# Substitutions in a nanobody against a bacterial RidA family protein

Target, a bacterial RidA family protein: MSQGVRVKDTLYISGQFSHDMQGEFIGAGDIERQTQQTLDNLDRVLAGFGAERSNLAYVEIYLTDVQAHFEPCVALFKRYVGAHRPAGSLIGVTGLASPEQLVEISAIAHLN

Starting nanobody, numbered sequentially along the chain: EVQLVESGGGLVQPGRSLTLSCAASGFDFDSTVFGWYRQAPGKQRELVAAITRTFPYYADSVKGRFTISRDNAKNSIYLQMNSLRPEDTALYYCAAADLDEDRRKYWGQGTQVTVSS

Folding the sequences together gives this model.
Amino acid sequence: MSQGVRVKDTLYISGQFSHDMQGEFIGAGDIERQTQQTLDNLDRVLAGFGAERSNLAYVEIYLTDVQAHFEPCVALFKRYVGAHRPAGSLIGVTGLASPEQLVEISAIAHLN
Amino acid sequence: EVQLVESGGGLVQPGRSLTLSCAASGFDFDSTVFGWYRQAPGKQRELVAAITRTFPYYADSVKGRFTISRDNAKNSIYLQMNSLRPEDTALYYCAAADLDEDRRKYWGQGTQVTVSS
């Protein structure tokens, strides 16, 4: 599965999670470490398409334990986007593809 | 000098609606996440809905029935509760955390909602 697909000026960005450059999972049990790594990976996909954080239009954040992880996750996301305000949803799920995974972020961006 | 004061709780019949209000003073609404939690007798306190500057969250048990909103001009957060069920009976708390600081969570004293025939 590709990390993202460009159709005209729209980027459809696959769900990002906390893997490093070698594909190893990072930050088991640590929502802040997983969120930061996930955002770094999102940045790499954006940069690969010549895009920036300000091009984010819609974001979906998936958490396996919303009650415990909502605030630290959204604090890092707020810092990541700064003054930019994409639309979005935060969704609680019973699990994600990796057994230790706490967070996943997918996005849509526009290249104007 | 932050303060959270809930109001709007009460006794209602199943299928009816209530609006909870939370007056929130001393918070920077741009950097603060607000939430409604509830605690039923014998259960742990659970997050029902939350709202940030970007998006809301709803627990699956209330999605489609409850709506969280905020009015920055009135320093207020609301929970519109529709189609109430007996299992929604709980003490409802307004909570706030400043995302830019230590994320210390502040709690109101709670307002009781009882849904009973």

All structures and binding effects described here were computed, not measured.

## 1. R53A+A97Y+R103F

This variant replaced the binder's Arg53 in CDR2 and Ala97 and Arg103 in CDR3. Their contacts were unknown, since the starting design had no reliable placement on the target. Predicted affinity diminished versus the template, meaning the best design so far. The variant could not be placed reliably either, so no contact explained the loss.

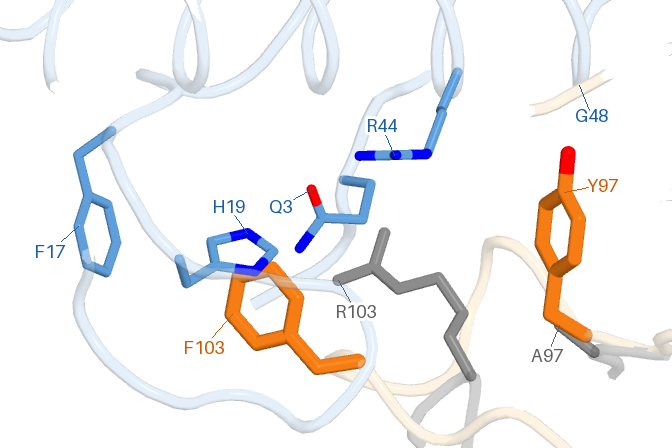
R103F and A97Y near target Phe17, His19 and Arg44, with the old binder overlaid on the new pose (old side chains gray, new orange, target residues blue). These views use one predicted model apiece and draw its polar contacts as dashes; the discussion ignores those that don't recur across predictions.

## 2. D30Y+L99W+K105R

Binder Asp30, Leu99 and Lys105, none with a known partner, received larger side chains. Modeling suggested that the binder lost affinity. The added aromatic surface produced no settled binding mode.

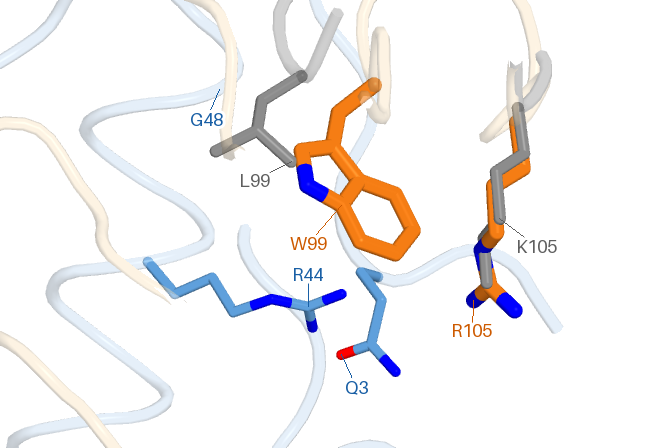
L99W and K105R near target Gln3, Arg44 and Gly48, with the old binder overlaid on the new pose.

## 3. L99T+K105G

The same two CDR3 residues received smaller side chains. The predicted interface became weaker, again without a dependable structure to explain why.

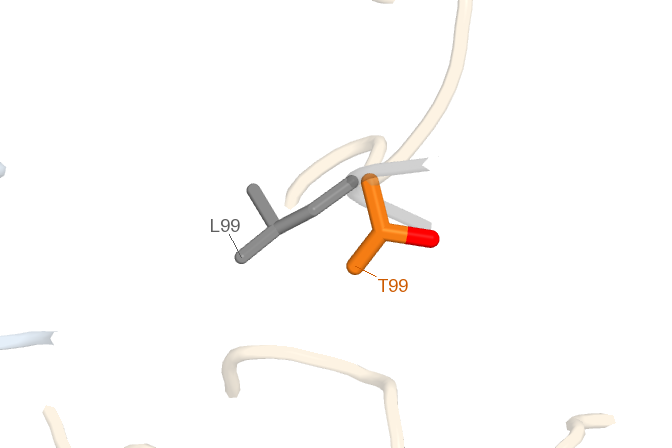
L99T in overlay, with no target residue near enough to draw.

## 4. V33A

Binder Val33 in CDR1, its contacts also unknown, was trimmed to alanine. In the prediction, this variant underperformed the template. Its placement remained uncertain, and the starting design was kept.

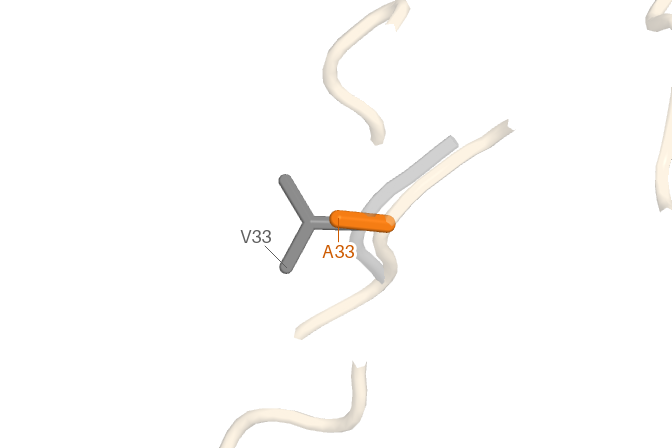
V33A in overlay, with no target residue near enough to draw.

## 5. T52F

Binder Thr52 in CDR2, with no assigned partner, became phenylalanine. Predicted affinity rose sharply, and this variant became the template.

The binder now had a defined pose, with Phe52 against target Phe70, Val74 and Lys78. The ring probably anchored it on a nonpolar helix face, to which the hydrocarbon stem of lysine can contribute.

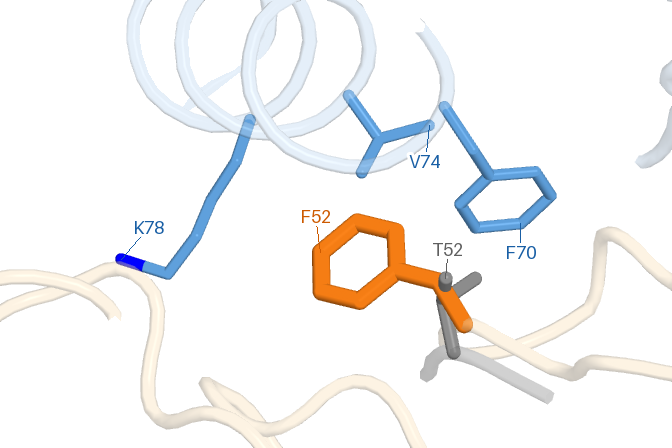
T52F with target Phe70, Val74 and Lys78.

## 6. R53G+T54S

Binder Arg53 lay against target Lys78 and Arg85 despite sharing their charge, while Thr54 hydrogen-bonded to the backbone of target Pro86. With both replaced, computed affinity dropped below the template's.

Gly53 made no stable contact, Ser54 only grazed target Pro86 to Gly88, and binder Phe55 left target Ser89. These losses apparently outweighed any relief of charge repulsion.

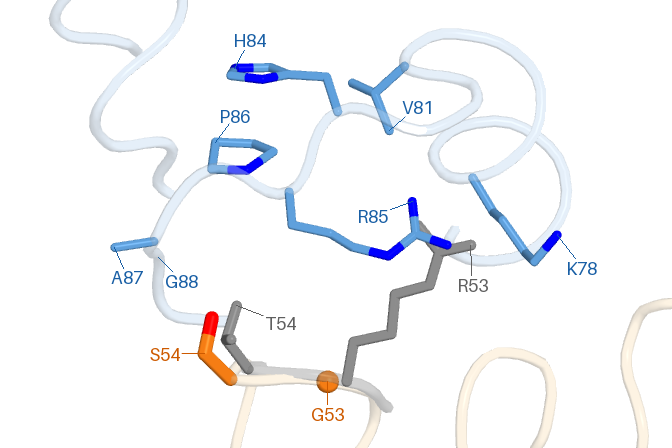
R53G+T54S with target Lys78 and Arg85 to Gly88.

## 7. D100V

Binder Asp100 in CDR3 formed a salt bridge with target Lys78. Modeling suggested that, with valine there, the binder lost much of its affinity. The pose became uncertain, suggesting that the charge pair had helped hold it.

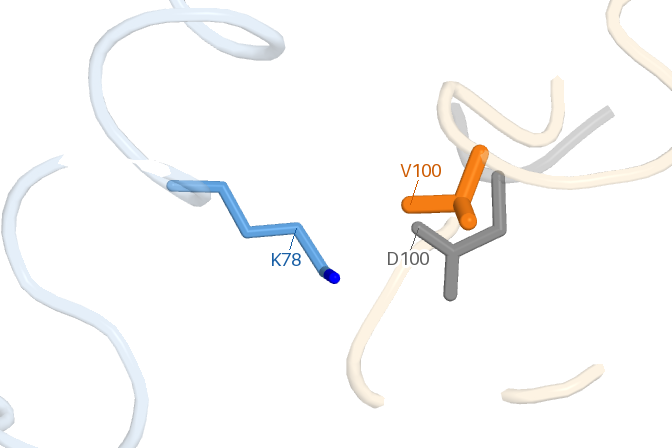
D100V overlaid on the template's pose, beside target Lys78.

## 8. D100S

The same salt-bridging aspartate became serine, which is small and polar. The predicted interface became much weaker, and the pose was again unresolved. Since neither neutral replacement served, the negative charge was probably what mattered.

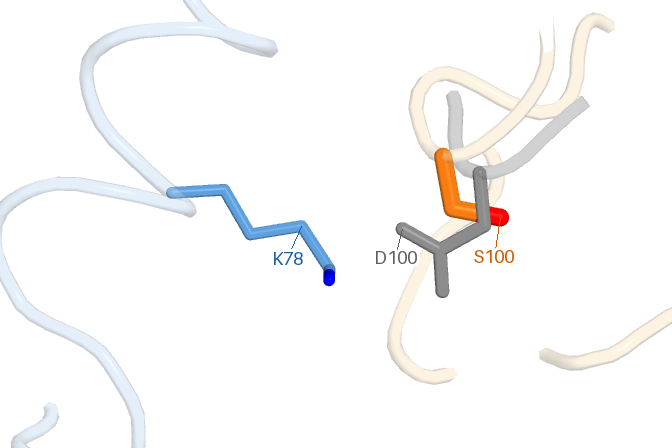
D100S overlaid on the template's pose, beside target Lys78.

## 9. R53Q+F55L

Binder Arg53 still sat beside target Lys78 and Arg85, and Phe55 touched target Val59, Ile61, Phe77, Gly88 and Ser89. The binder bearing R53Q+F55L was predicted to outperform the template and replaced it.

Gln53 hydrogen-bonded to target Arg85, Leu55 rested on target Phe77 and Gly88, and the binder's framework Leu47 gained a backbone hydrogen bond to target Gln67. Trading repulsion for a hydrogen bond plausibly helped, although neither substitution was tested alone.

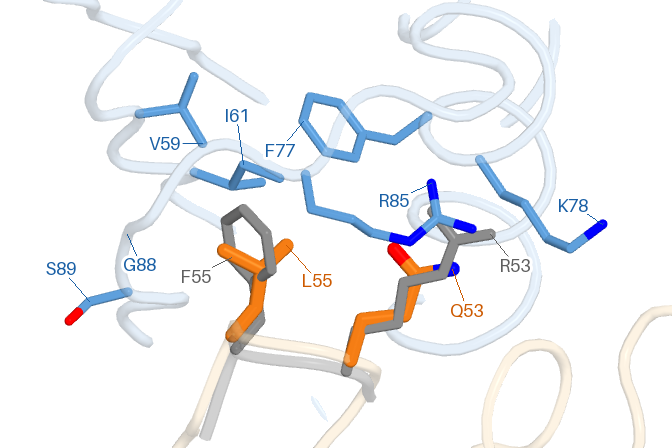
R53Q+F55L with target Ile61, Phe77, Lys78, Arg85 and Gly88.

## 10. T54G+A97L

Binder Thr54 hydrogen-bonded to the backbone of target Pro86, while Ala97 scarcely reached target Glu71. When glycine and leucine went in, predicted affinity fell steeply.

No reliable pose remained. The lost bond, a looser loop or the added bulk could each have contributed in this template.

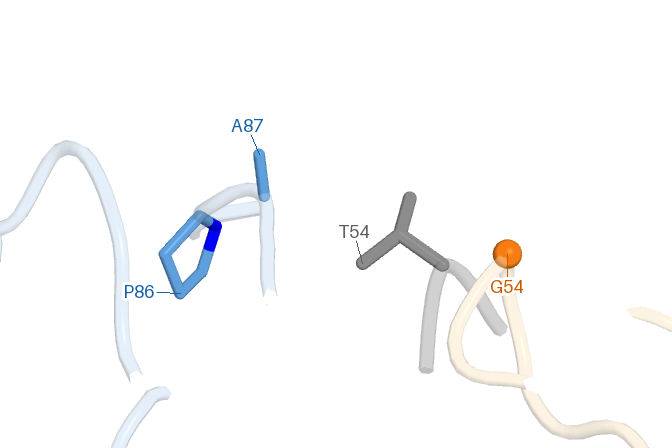
T54G with target Pro86 and Ala87.

## 11. S31D+Q53G+T54G

Binder Ser31 brushed target Lys78, while Gln53 and Thr54 hydrogen-bonded to target Arg85 and Pro86, respectively. With all three replaced, predicted affinity diminished greatly versus the template.

Asp31 formed salt bridges with target Lys78 and Arg85, but binder Asp30 traded its own bridge to Arg85 for a backbone hydrogen bond. The glycines made little contact, and binder Val33 and Leu47 lost their packing against target Glu71 and Gln67. The new charge pairs seemingly could not offset these losses.

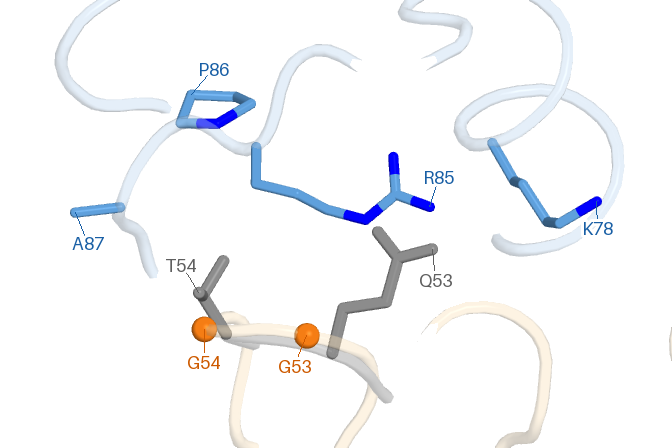
Q53G and T54G with target Lys78, Arg85, Pro86 and Ala87.

## 12. T54G+P56L+A97L

This variant repeated the substitutions of variant 10 and also replaced binder Pro56, whose backbone hydrogen-bonded to that of target Leu90. Modeling suggested that the binder gained affinity, and all three substitutions entered the template.

Gly54 and Leu56 both made backbone hydrogen bonds with target Gly88, and the Leu90 bond persisted. Binder Leu97 and Leu47 settled onto target Phe70 as Phe52 left it, and the backbones of binder Asp30 and Ser31 bonded to target Arg85 and Lys78.

Only P56L separated this variant from variant 10. Proline lacks a backbone NH, so replacing it probably supplied the donor that let CDR2 pair with the target strand.

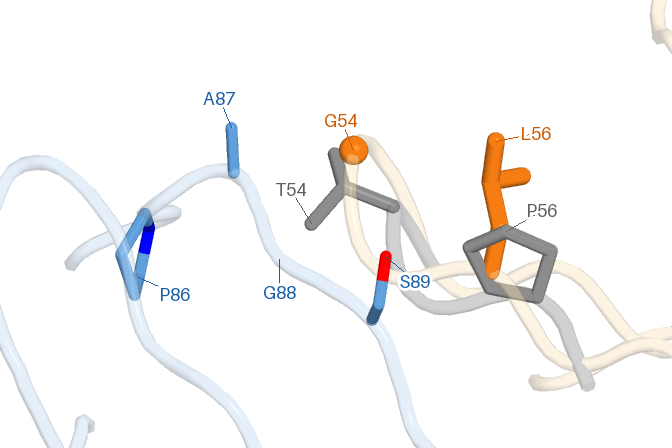
P56L and T54G with target Pro86 to Ser89.

## 13. Q53G

By now binder Gln53 leaned on target Arg85 without a hydrogen bond. Under Q53G, the predicted interface became stronger, and the substitution was carried forward.

Gly53 hardly touched Arg85, but binder Phe52 gained contact with target Phe77. Glycine may have let the loop seat that ring better. Variants 6 and 11 also carried Gly53, but altered other residues and lacked the extended strand pairing.

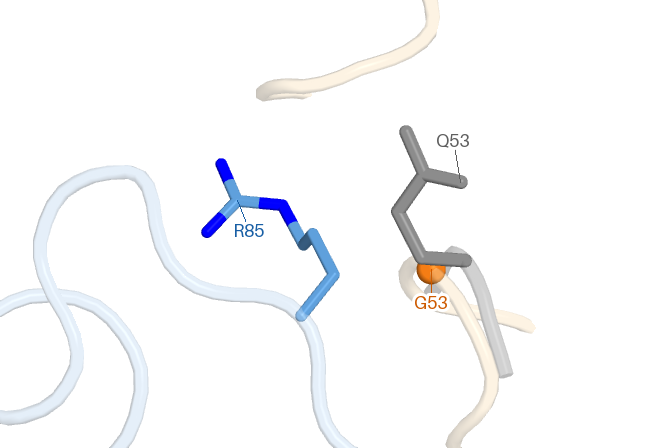
Q53G with target Arg85.

## 14. A50T+F52M

Binder Ala50 touched target Phe70, and Phe52 lay against target Phe77, Lys78 and Arg85. The binder bearing A50T+F52M underperformed the template in the prediction.

Thr50 still reached Phe70, but Met52 missed Arg85, and the salt bridge from binder Asp30 disappeared. A flat ring may support that target arginine better than a flexible chain does, though Thr50 could share the blame.

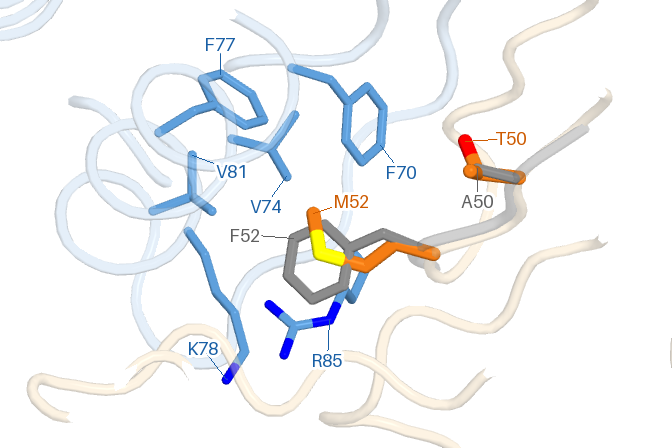
A50T+F52M with target Phe70, Phe77, Lys78 and Arg85.

## 15. L56I

Binder Leu56 held target Gly88 and Leu90 through its backbone. When isoleucine went in, predicted affinity held about level, and the template was kept. Both bonds survived, suggesting that the main chain mattered more here than side-chain shape.

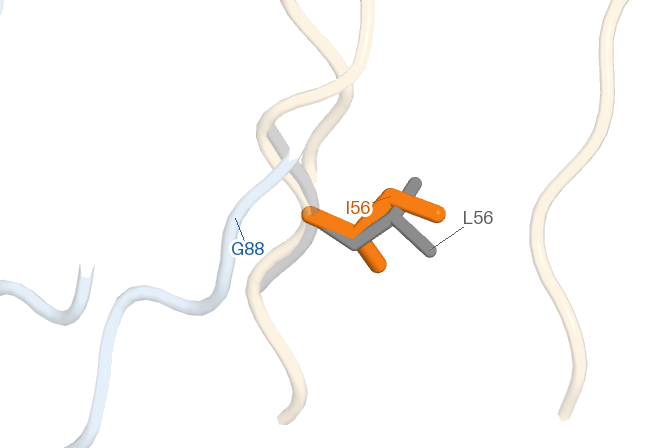
L56I with target Gly88.

## 16. S31N+R104K

The backbone of binder Ser31 bonded to target Lys78, whereas binder Arg104 had no lasting contact. The variant roughly retained the template's predicted affinity and was not adopted.

Asn31 hydrogen-bonded to target Arg85 while binder Asp30 lost its salt bridge there, perhaps an even exchange. Lys104 found no regular partner.

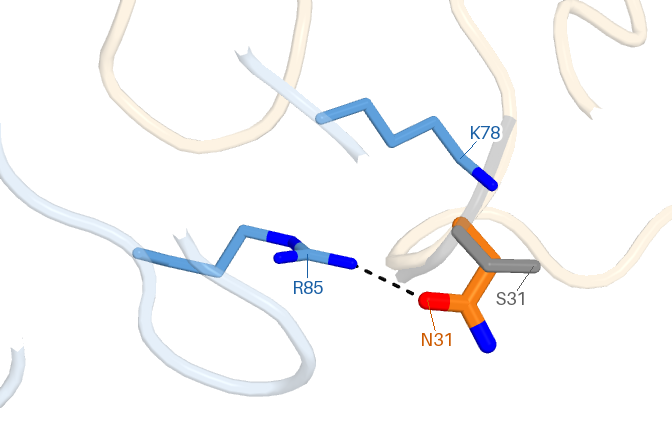
S31N with target Lys78 and Arg85.

## 17. L55F+L56K

Binder Leu55 nestled among target Ile61, Phe77, Gly88 and Ser89, next to the strand-pairing Leu56. Modeling suggested that, with both replaced, the binder lost affinity.

Lys56 preserved the backbone bonds. Phe55 reached target Leu90, but neither it nor binder Phe52 packed against target Phe77. The larger ring probably fitted less well, although an effect of the lysine could not be excluded.

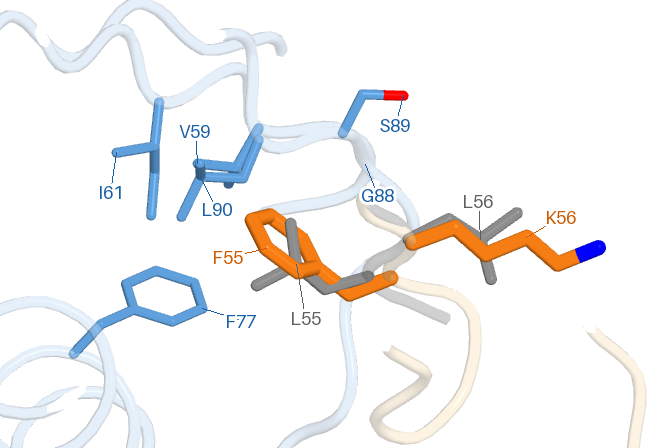
L55F+L56K with target Ile61, Phe77 and Gly88 to Leu90.

## 18. G54Y

Binder Gly54 paired with the backbone of target Gly88. Under G54Y, the predicted interface became neither clearly stronger nor weaker, and glycine stayed in the template.

Tyr54 kept the bond and added packing against target Arg85 and Ala87. There was evidently room for a ring, but the contacts did not explain why it brought no gain.

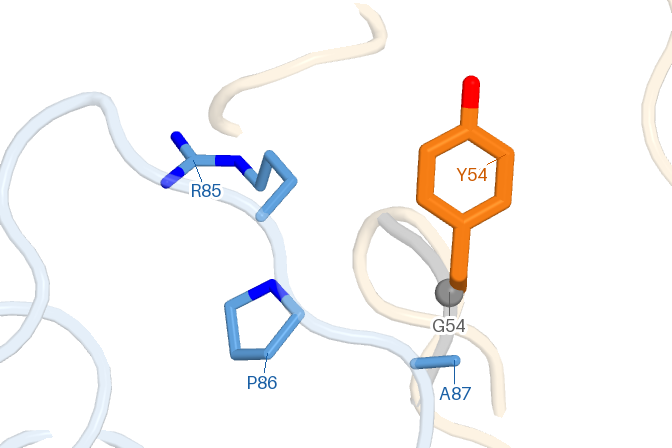
G54Y with target Arg85, Pro86 and Ala87.

## 19. F52N+G54S

Binder Phe52 contacted target Phe77, Lys78 and Arg85, and Gly54 bonded to target Gly88. When asparagine and serine went in, predicted affinity fell sharply.

Ser54 kept the backbone bond, but Asn52 merely skimmed target Val74. Binder Asp30 lost its salt bridge and Ser31 its hydrogen bond, though Leu97 gained contact with target Glu71. Since position 54 had tolerated tyrosine, losing the Phe52 ring was the likelier cause.

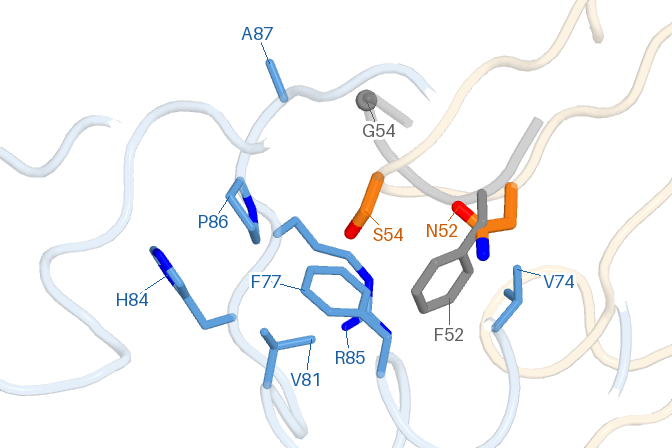
F52N+G54S with target Val74, Phe77, Arg85 and Pro86.

## The best design and what the predictions favored

Variant 13 was best overall. It carried T52F+R53G+T54G+F55L+P56L+A97L and was predicted to bind far better than the starting design, through a confidently modeled interface.

Final sequence: EVQLVESGGGLVQPGRSLTLSCAASGFDFDSTVFGWYRQAPGKQRELVAAIFGGLLYYADSVKGRFTISRDNAKNSIYLQMNSLRPEDTALYYCAALDLDEDRRKYWGQGTQVTVSS

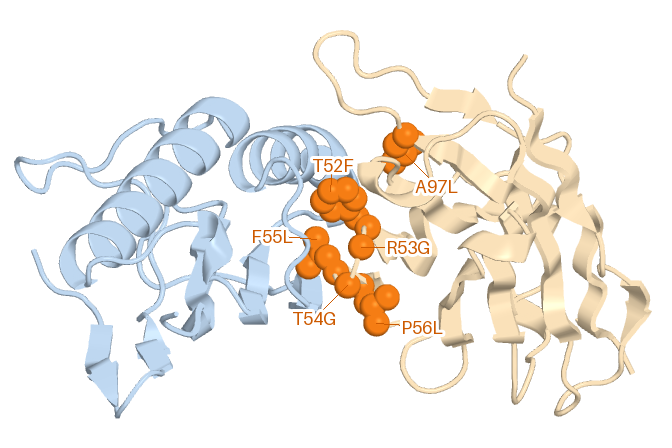
The final complex, with the target pale blue, the binder pale orange and side chains that differ from the start as orange spheres.

The predictions favored a hydrophobic center, with phenylalanine at binder position 52 and leucine at 55, both against target Phe77. Binder Val33, Leu47, Ala50, Tyr57 and Leu97 surrounded target Phe70, and Leu99 lay along the same helix. Beside this center, they favored backbone pairing with target Gly88 and Leu90. Leucine or isoleucine served at binder position 56, glycine or tyrosine at 54, and glycine at 53 once that pairing existed.

Around the edge, the favored design matched charges. Binder Asp100 with target Lys78 was the best-supported pair, while binder Asp30, Arg103 and Lys105 met target Arg85, Glu32 and Glu71, respectively.

The predictions argued against neutralizing Asp100, replacing the ring at 52 with a small polar side chain, or putting glycine at 54 while proline remained at 56.